The target was methylated-DNA--protein-cysteine methyltransferase from Candidatus Saccharibacteria.

Target sequence: MTTIYTASYDSPLGLIHLAGDEQGLIGLWFKGQKYDQDLPPGFSLVVNDQLDVFQQANRWLDIYFSGREPGFTLALSMIGTDFQLEVWRALLGIPYGQLASYREIACRVGNPGALRATAHAISRNRISIIIPCHRVISSNYKLTGYAGGIERKRALLRLERSLDLIDD

Starting nanobody, numbered sequentially along its chain: QVQLVESGGGLVQAGGSLRLSCAASGSVSSLAAWGWYRQAPGKQRELVAAILAGDITEYADSVKGRFTLSRDNAKNTVYLQMNSLKPEDTAVYYCNVIDGQQYWGQGTQVTVSS

Folding the sequences together gives this model.
Amino acid sequence: MTTIYTASYDSPLGLIHLAGDEQGLIGLWFKGQKYDQDLPPGFSLVVNDQLDVFQQANRWLDIYFSGREPGFTLALSMIGTDFQLEVWRALLGIPYGQLASYREIACRVGNPGALRATAHAISRNRISIIIPCHRVISSNYKLTGYAGGIERKRALLRLERSLDLIDD
Amino acid sequence: QVQLVESGGGLVQAGGSLRLSCAASGSVSSLAAWGWYRQAPGKQRELVAAILAGDITEYADSVKGRFTLSRDNAKNTVYLQMNSLKPEDTAVYYCNVIDGQQYWGQGTQVTVSS
């Protein structure tokens, strides 16, 4: 049975659950969000907040929640289907302070006709904030749903100073 | 380099009020996030209230409508007005600042008697 380590981060938007291994961060969820800590079967979960991945994630989040773009990237150990991984990698390409539509993400993964499948994969993002699914909006620049809740999505976009671009 | 000094805790009867203050020493960015957390014995520390850049506010569901967070940037201070206090609000309350890194206060005890 493969071991995944867990830790917590006290965020100003509520408690964050972290999951990771020695290769990188596997998960970041707001406590109680949709799909909170939703991992495939076959993993043993062990609390260990001493891992370097969690120390780096804490540093990243400290910078982010102080209203600034972090100046480094985290090692990620993403777990998902091949399609999910393609979508999540495309999300990583959305710059801080910018937005993308679901259609733009579907195009980036080479399947512009798979809008619903792309939206579903986005909703299943296991690494909130760092994989920036909150930056994805409708083509009409309207705020849509978010696994962490629409008010958290609004807060993240306001923090990144991109909320003014949204027709709310 | 940032130190947080909390005040205003104490013993109060259910239904009463307290006002907590947290003052920061040193330079704190106007973009810093400020928060109050609480920890009761044997429980996880939980967010009570926070204010971030852009006037983003967050309150725990259990305190909405009863607690009010305010910030005075000129004094590097945040206040937590706690009204209609309940015995379940009893905890050590910690001030937190996130300004490139996290800073925590020493905590102040709030005890609400029934």
């Amino acid at each position: 049975m493969t071991t995944i380590y867990t830790a917590s981060y006290d965020s100003p938007l509520g408690l964050i659950h972290l999951a990771g291994d020695e290769q990188g961060l596997i998960g970041l969820w707001f406590k109680g969000q949709k799909y909170d800590q939703d991992l495939p079967p076959g993993f043993s979960l062990v609390v260990n907040d001493q891992l370097d991945v969690f120390q780096q994630a804490n540093r990243w989040l400290d910078i982010y929640f102080s209203g600034r773009e972090p100046g480094f990237t985290l090692a990620l150990s993403m777990i998902g289907t091949d399609f999910q991984l393609e979508v999540w990698r495309a999300l990583l390409g959305i710059p801080y302070g910018q937005l993308a539509s679901y259609r733009e993400i579907a195009c980036r993964v080479g399947n512009p006709g798979a809008l619903r499948a792309t939206a579903h994969a986005i909703s299943r993002n296991r690494i909130s904030i760092i994989i920036p699914c909150h930056r994805v909006i409708s083509s009409n620049y309207k705020l849509t749903g978010y696994a962490g809740g629409i008010e958290r999505k609004r807060a993240l976009l306001r923090l990144e100073r991109s909320l003014d671009l949204i027709d709310d | 380099q940032v130190q947080l000094v909390e005040s205003g805790g104490g013993l109060v009867q259910a239904g009463g009020s307290l006002r907590l203050s947290c003052a920061a020493s040193g330079s704190v960015s106007s973009l810093a996030a400020w928060g109050w957390y609480r920890q009761a014995p044997g429980k996880q520390r939980e967010l009570v209230a926070a204010i971030l850049a852009g006037d983003i506010t967050e309150y725990a569901d259990s305190v909405k409508g009863r607690f009010t967070l305010s910030r005075d940037n000129a004094k590097n201070t945040v206040y937590l007005q706690m009204n209609s206090l309940k015995p379940e609000d009893t905890a050590v309350y910690y001030c937190n600042v996130i300004d490139g890194q996290q800073y925590w206060g020493q905590g102040t005890q709030v005890t609400v008697s029934s």

All structures and effects on binding here came from a prediction model, so they are plausible estimates rather than measurements.

The first mutant combined A50L in CDR2 with I98H in CDR3, and predicted binding was far weaker than for the starting design. Both original side chains had rested against target P12, with I98 also reaching target D62 and F65. The mutant could not be placed reliably. Crowding at 50 or added polarity at 98 might have been responsible, but the pair did not separate them.

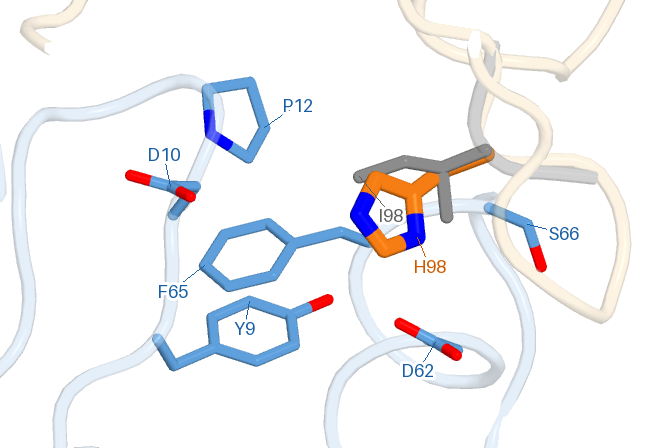
I98H laid onto the earlier pose near target P12, D62 and F65, with the old side chain gray, the new one orange and target residues blue. Dashes in these pictures mark polar contacts in a single prediction; the discussion ignores those that don't recur across predictions.

With G54R in CDR2, predicted affinity fell. The glycine had only grazed target R158, and the arginine found no consistent partner while the binder took up a different pose. Placing a positive charge near R158 may have disfavored the original arrangement, as might losing glycine's backbone freedom.

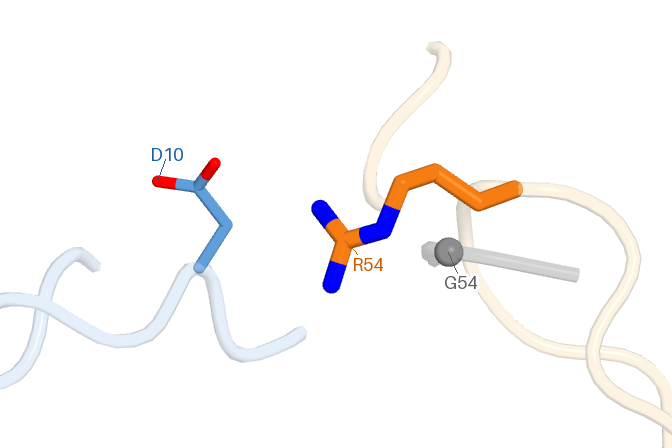
G54R with target D10, the old binder laid onto the new pose.

A33R/A53V, spanning CDR1 and CDR2, was predicted to bind far worse. Binder A33 had sat against target P12, while binder A53 had lain at the fringe of target L159. No dependable pose emerged. A long, charged arginine seemed a poor replacement for a methyl group beside proline, although the valine could also have contributed.

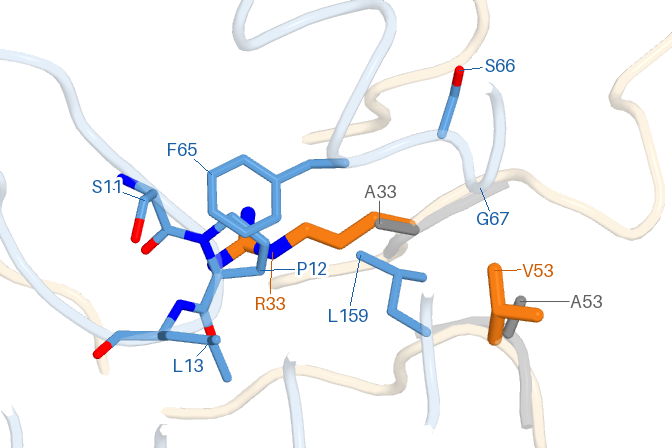
A33R/A53V laid onto the earlier pose, near target P12, F65 and L159.

D99E in CDR3 left predicted affinity about the same. The aspartate had brushed target S66 and R68, and the longer glutamate formed a salt bridge with R68. Elsewhere, binder I56 lost contact with target A155, and the backbone of binder Q102 lost its hydrogen bond to target D62. The gain and losses may have cancelled, and the edit was not kept.

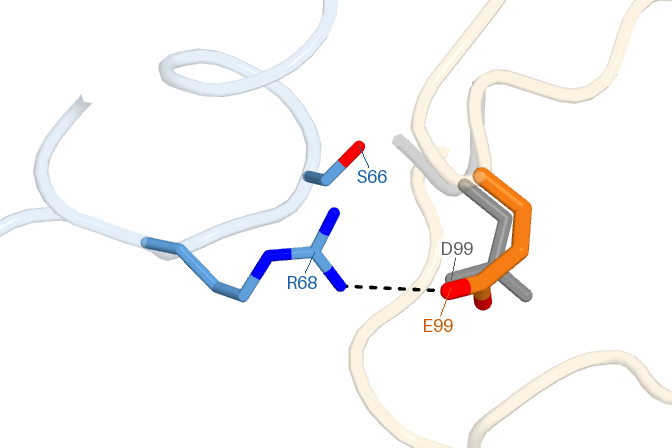
D99E beside target S66 and R68.

Next came A33I alone, and predicted binding was much weaker. The alanine's contact with target P12 gave way to a complex with no trustworthy pose. Isoleucine kept this CDR1 position nonpolar, so the likely problem was its size or branching in a space suited to a methyl group.

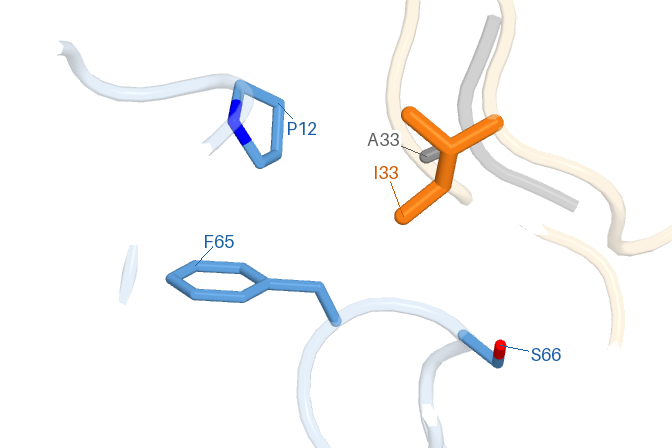
A33I with target P12, F65 and S66.

Predicted affinity fell sharply with I98A. The CDR3 isoleucine had spanned target P12, D62 and F65, and without it the binder had no well-defined placement. Alanine was probably too short to cover the proline and phenylalanine rings, which suggested that this nonpolar contact was an anchor of the interface.

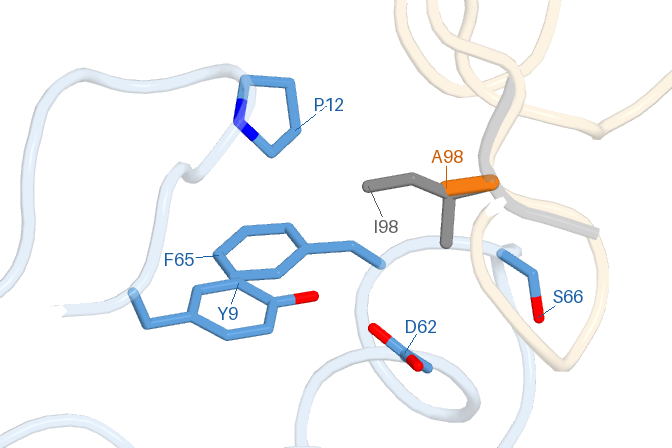
I98A laid onto the earlier pose, facing target P12, D62 and F65.

The CDR2 mutant I56Y was predicted to bind better. Isoleucine had lain along the target helix at A155, R158 and L159. Tyrosine kept the first two contacts and exchanged L159 for L13 in the neighboring target loop. Its broad ring may have helped by bridging helix and loop, even though the backbone hydrogen bond from binder Q102 to target D62 was lost. This mutant became the current lead.

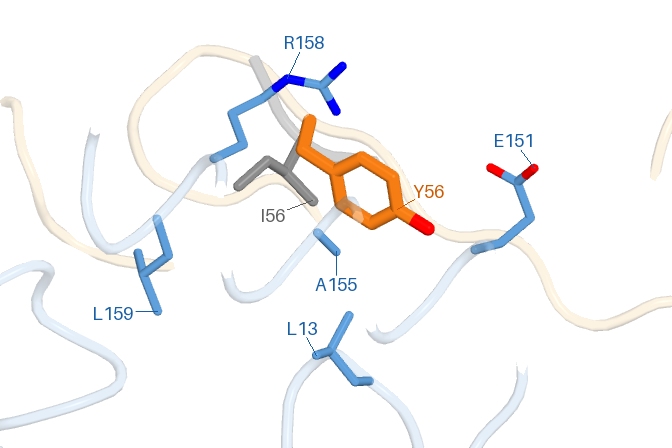
I56Y among target L13, A155, R158 and L159.

On that background, L52Y/Y56W made predicted binding far weaker. In the current lead, binder L52 met target P12 and L13, and binder Y56 met target L13, A155 and R158. With both CDR2 side chains enlarged, the model settled on no reliable complex. Excess bulk around L13 was plausible, but this mutant alone could not assign it to either edit.

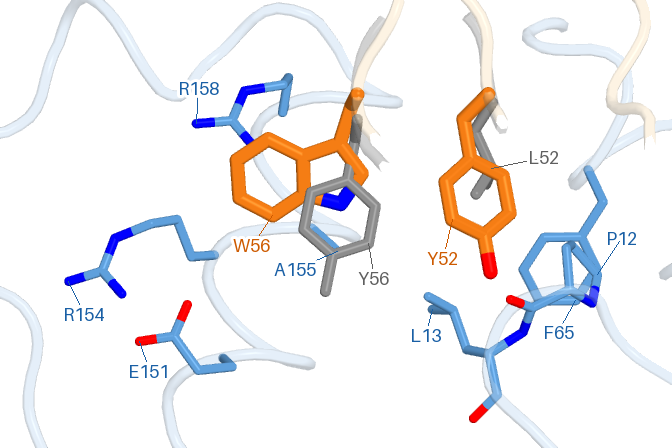
L52Y/Y56W laid onto the earlier pose, near target P12, L13, A155 and R158.

D99R reversed a charge in CDR3, and predicted affinity fell steeply. In the current lead, the aspartate formed a salt bridge with target R68, whereas the arginine merely skimmed target S66. Replacing attraction with likely repulsion offered a simple explanation, consistent with the earlier tolerance of glutamate.

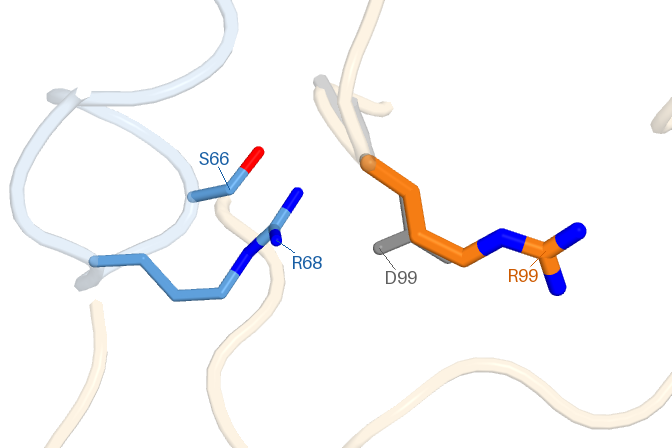
D99R beside target S66 and R68.

L52Y by itself was predicted to bind far worse. The leucine's contacts with target P12 and L13 were replaced by no credible binding mode. This edit was therefore damaging without Y56W, probably because a long, rigid ring with a polar tip did not fit where leucine had nestled against the target loop.

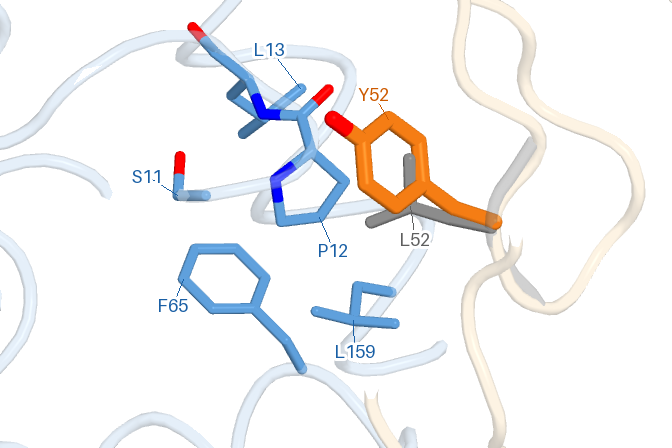
L52Y laid onto the earlier pose, near target P12, L13, F65 and L159.

For L31I/Y56F, predicted binding was much weaker. Binder position 31 in CDR1 stayed peripheral, its faint contacts shifting from target F65, S66 and G67 to S66, G67 and R68. Phenylalanine at 56 retained target A155 and R158 but no longer reached L13. These modest changes did not readily explain so large a drop, and neither the missing hydroxyl nor the altered CDR1 branching was tested alone.

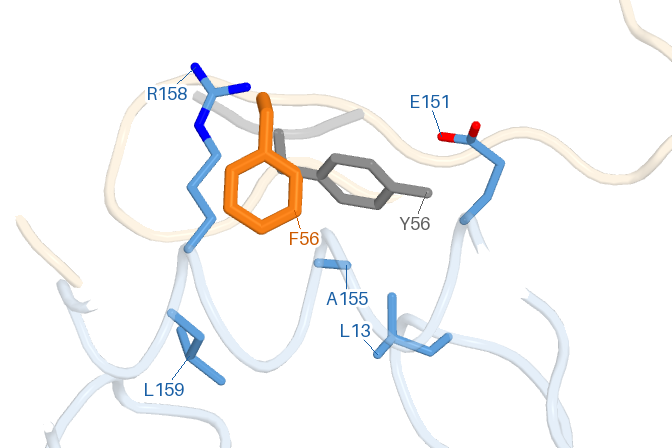
Y56F with target L13, E151, A155 and R158.

The CDR2 pair A50F/L52I brought a large fall in predicted affinity. Binder F50 touched target L13 as well as P12, while binder I52 kept P12 and traded L13 for A155 and L159. Binder A53 also gained target L159, but binder Y56 lost L13. The new ring may have displaced better-fitting neighbors from the loop; whichever edit was responsible, fresh contacts did not make a better design.

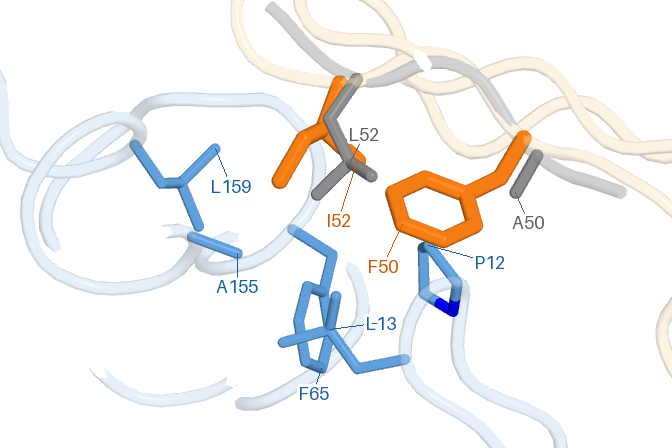
A50F/L52I among target P12, L13, A155 and L159.

A50I/D99N was predicted to bind much worse than the current lead. It enlarged the alanine that had met target P12 and neutralized the aspartate that had paired with target R68. The resulting pose was too uncertain to read. Either edit could have hurt, though every mutant with a larger residue at binder position 50 had fared badly, always alongside another edit.

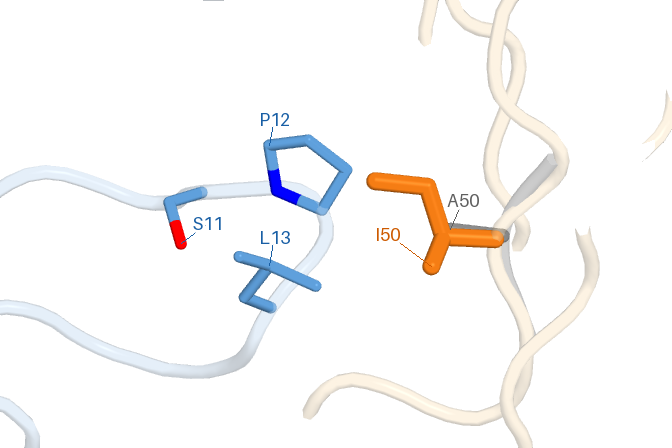
A50I laid onto the earlier pose, beside target S11, P12 and L13.

With D99R/G100I in CDR3, predicted binding was far weaker. The original residues had supplied a salt bridge to target R68 and a backbone hydrogen bond to target S66, and the mutant had no dependable placement. Isoleucine might have strained a loop shaped around glycine, but D99R had already been very costly alone, so the effect of G100I remained unknown.

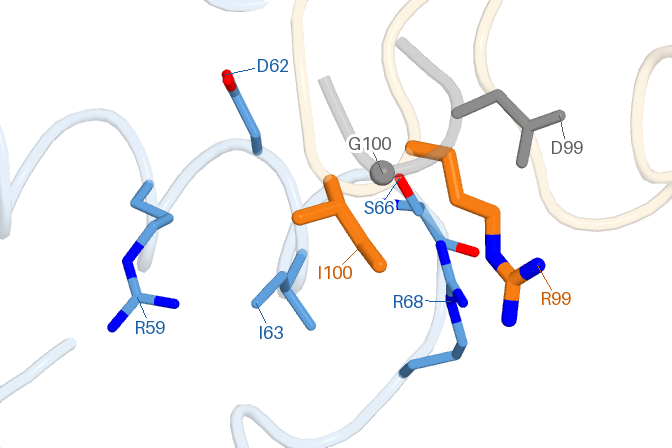
D99R/G100I laid onto the earlier pose, near target D62, S66 and R68.

Predicted affinity fell heavily for L31F/Y56N. Binder L31 had made only glancing contact around target F65, whereas binder Y56 had covered target L13, A155 and R158. No clear complex was obtained. A small polar amide may have left that surface uncovered, or the larger CDR1 residue may have interfered.

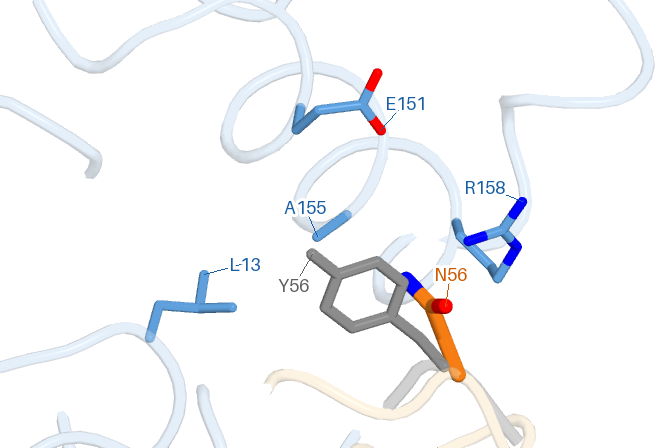
Y56N laid onto the earlier pose, near target L13, A155 and R158.

E58T in CDR2 made predicted binding stronger. Glutamate and threonine both lay just within reach of target P12 and L13, so their contacts did not explain the gain. One possibility was that removing a negative charge helped in the neighborhood of target E151. The edit was kept, giving a current lead with I56Y/E58T.

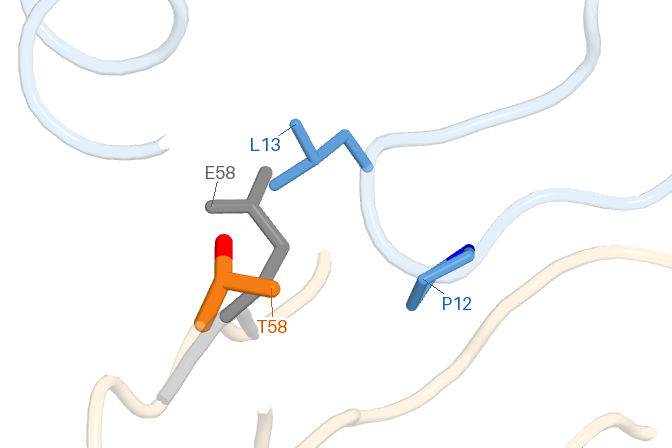
E58T beside target P12 and L13.

Y56T/T58F changed both of those positions again, and predicted affinity rose. Binder Y56 had contacted target A155 and R158 and, in the current lead, hydrogen-bonded to the backbone of E151; threonine kept only A155. At binder position 58, marginal contact gave way to a phenyl ring seated against target L13, E151 and R152. The framework also engaged further, with binder Y37 leaning on target S11, and binder Q44 hydrogen-bonding to target S8 and touching L15. An aromatic ring may have linked the target's loop and helix better from 58 than from 56, although neither edit was isolated. The pair was carried forward as the current lead.

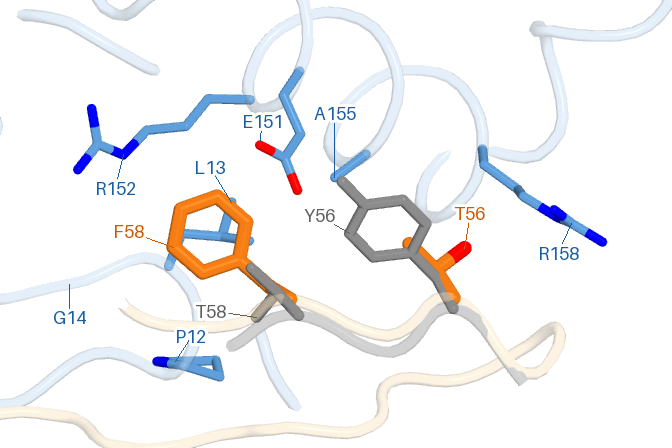
Y56T/T58F among target L13, E151, R152, A155 and R158.

After I98V in CDR3, predicted binding was essentially unchanged. Valine held on to target D62 and F65, lost P12, and made a backbone hydrogen bond to S66. Set beside I98A, this suggested that the site tolerated a slightly shorter side chain as long as enough nonpolar bulk remained. Isoleucine was retained.

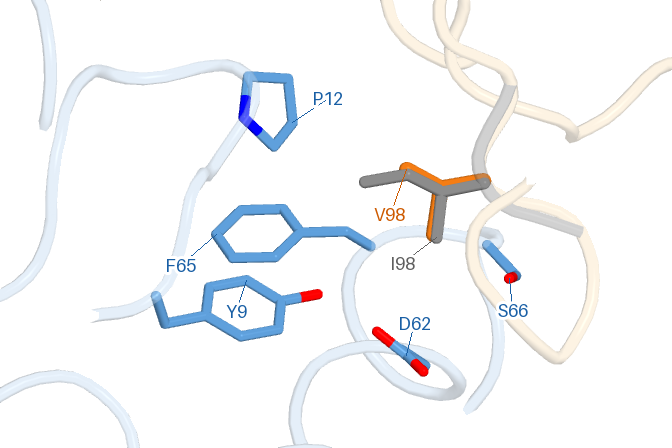
I98V with target P12, D62, F65 and S66.

The best design overall was the Y56T/T58F mutant, which differed from the start by I56T/E58F. It was predicted to bind far better than the starting nanobody, and its interface was modelled with confidence.

Final sequence: QVQLVESGGGLVQAGGSLRLSCAASGSVSSLAAWGWYRQAPGKQRELVAAILAGDTTFYADSVKGRFTLSRDNAKNTVYLQMNSLKPEDTAVYYCNVIDGQQYWGQGTQVTVSS

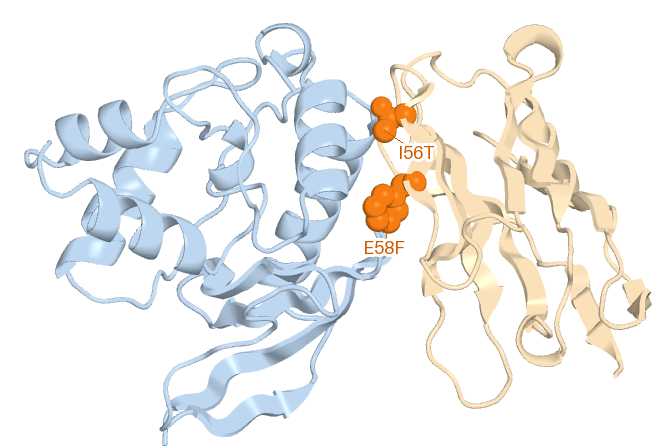
The whole final complex, with the target pale blue, the binder pale orange and the I56T/E58F side chains as orange spheres.

Taken together, the predictions favored a binder that enclosed target P12 and L13 with closely fitting nonpolar side chains. Binder L47, A50, L52 and I98 formed that surface, with leucine preferred at 52 and either isoleucine or valine serving at 98. They also favored an aromatic ring joining target L13 to the helix bearing E151 and A155, best supplied by binder F58 alongside a small T56. In CDR3, an acidic residue at 99 suited target R68, and the backbone of G100 bonded to target S66.

Other modelled contacts were never tested by edits. Binder Y37, Q44, R45, Q102 and W104 lined the target stretch from S8 to S11, and salt bridges joined binder R45 to target D10 and binder K64 to target E151.

The predictions disfavored bulk at binder position 33, tyrosine at 52, arginine at 54 or 99, and alanine at 98, and they preferred threonine to glutamate at 58. Larger residues at 50 also looked risky, although that evidence came only from paired edits. The room for improvement appeared at 56 and 58, while the residues surrounding target P12 were best left close to their original size.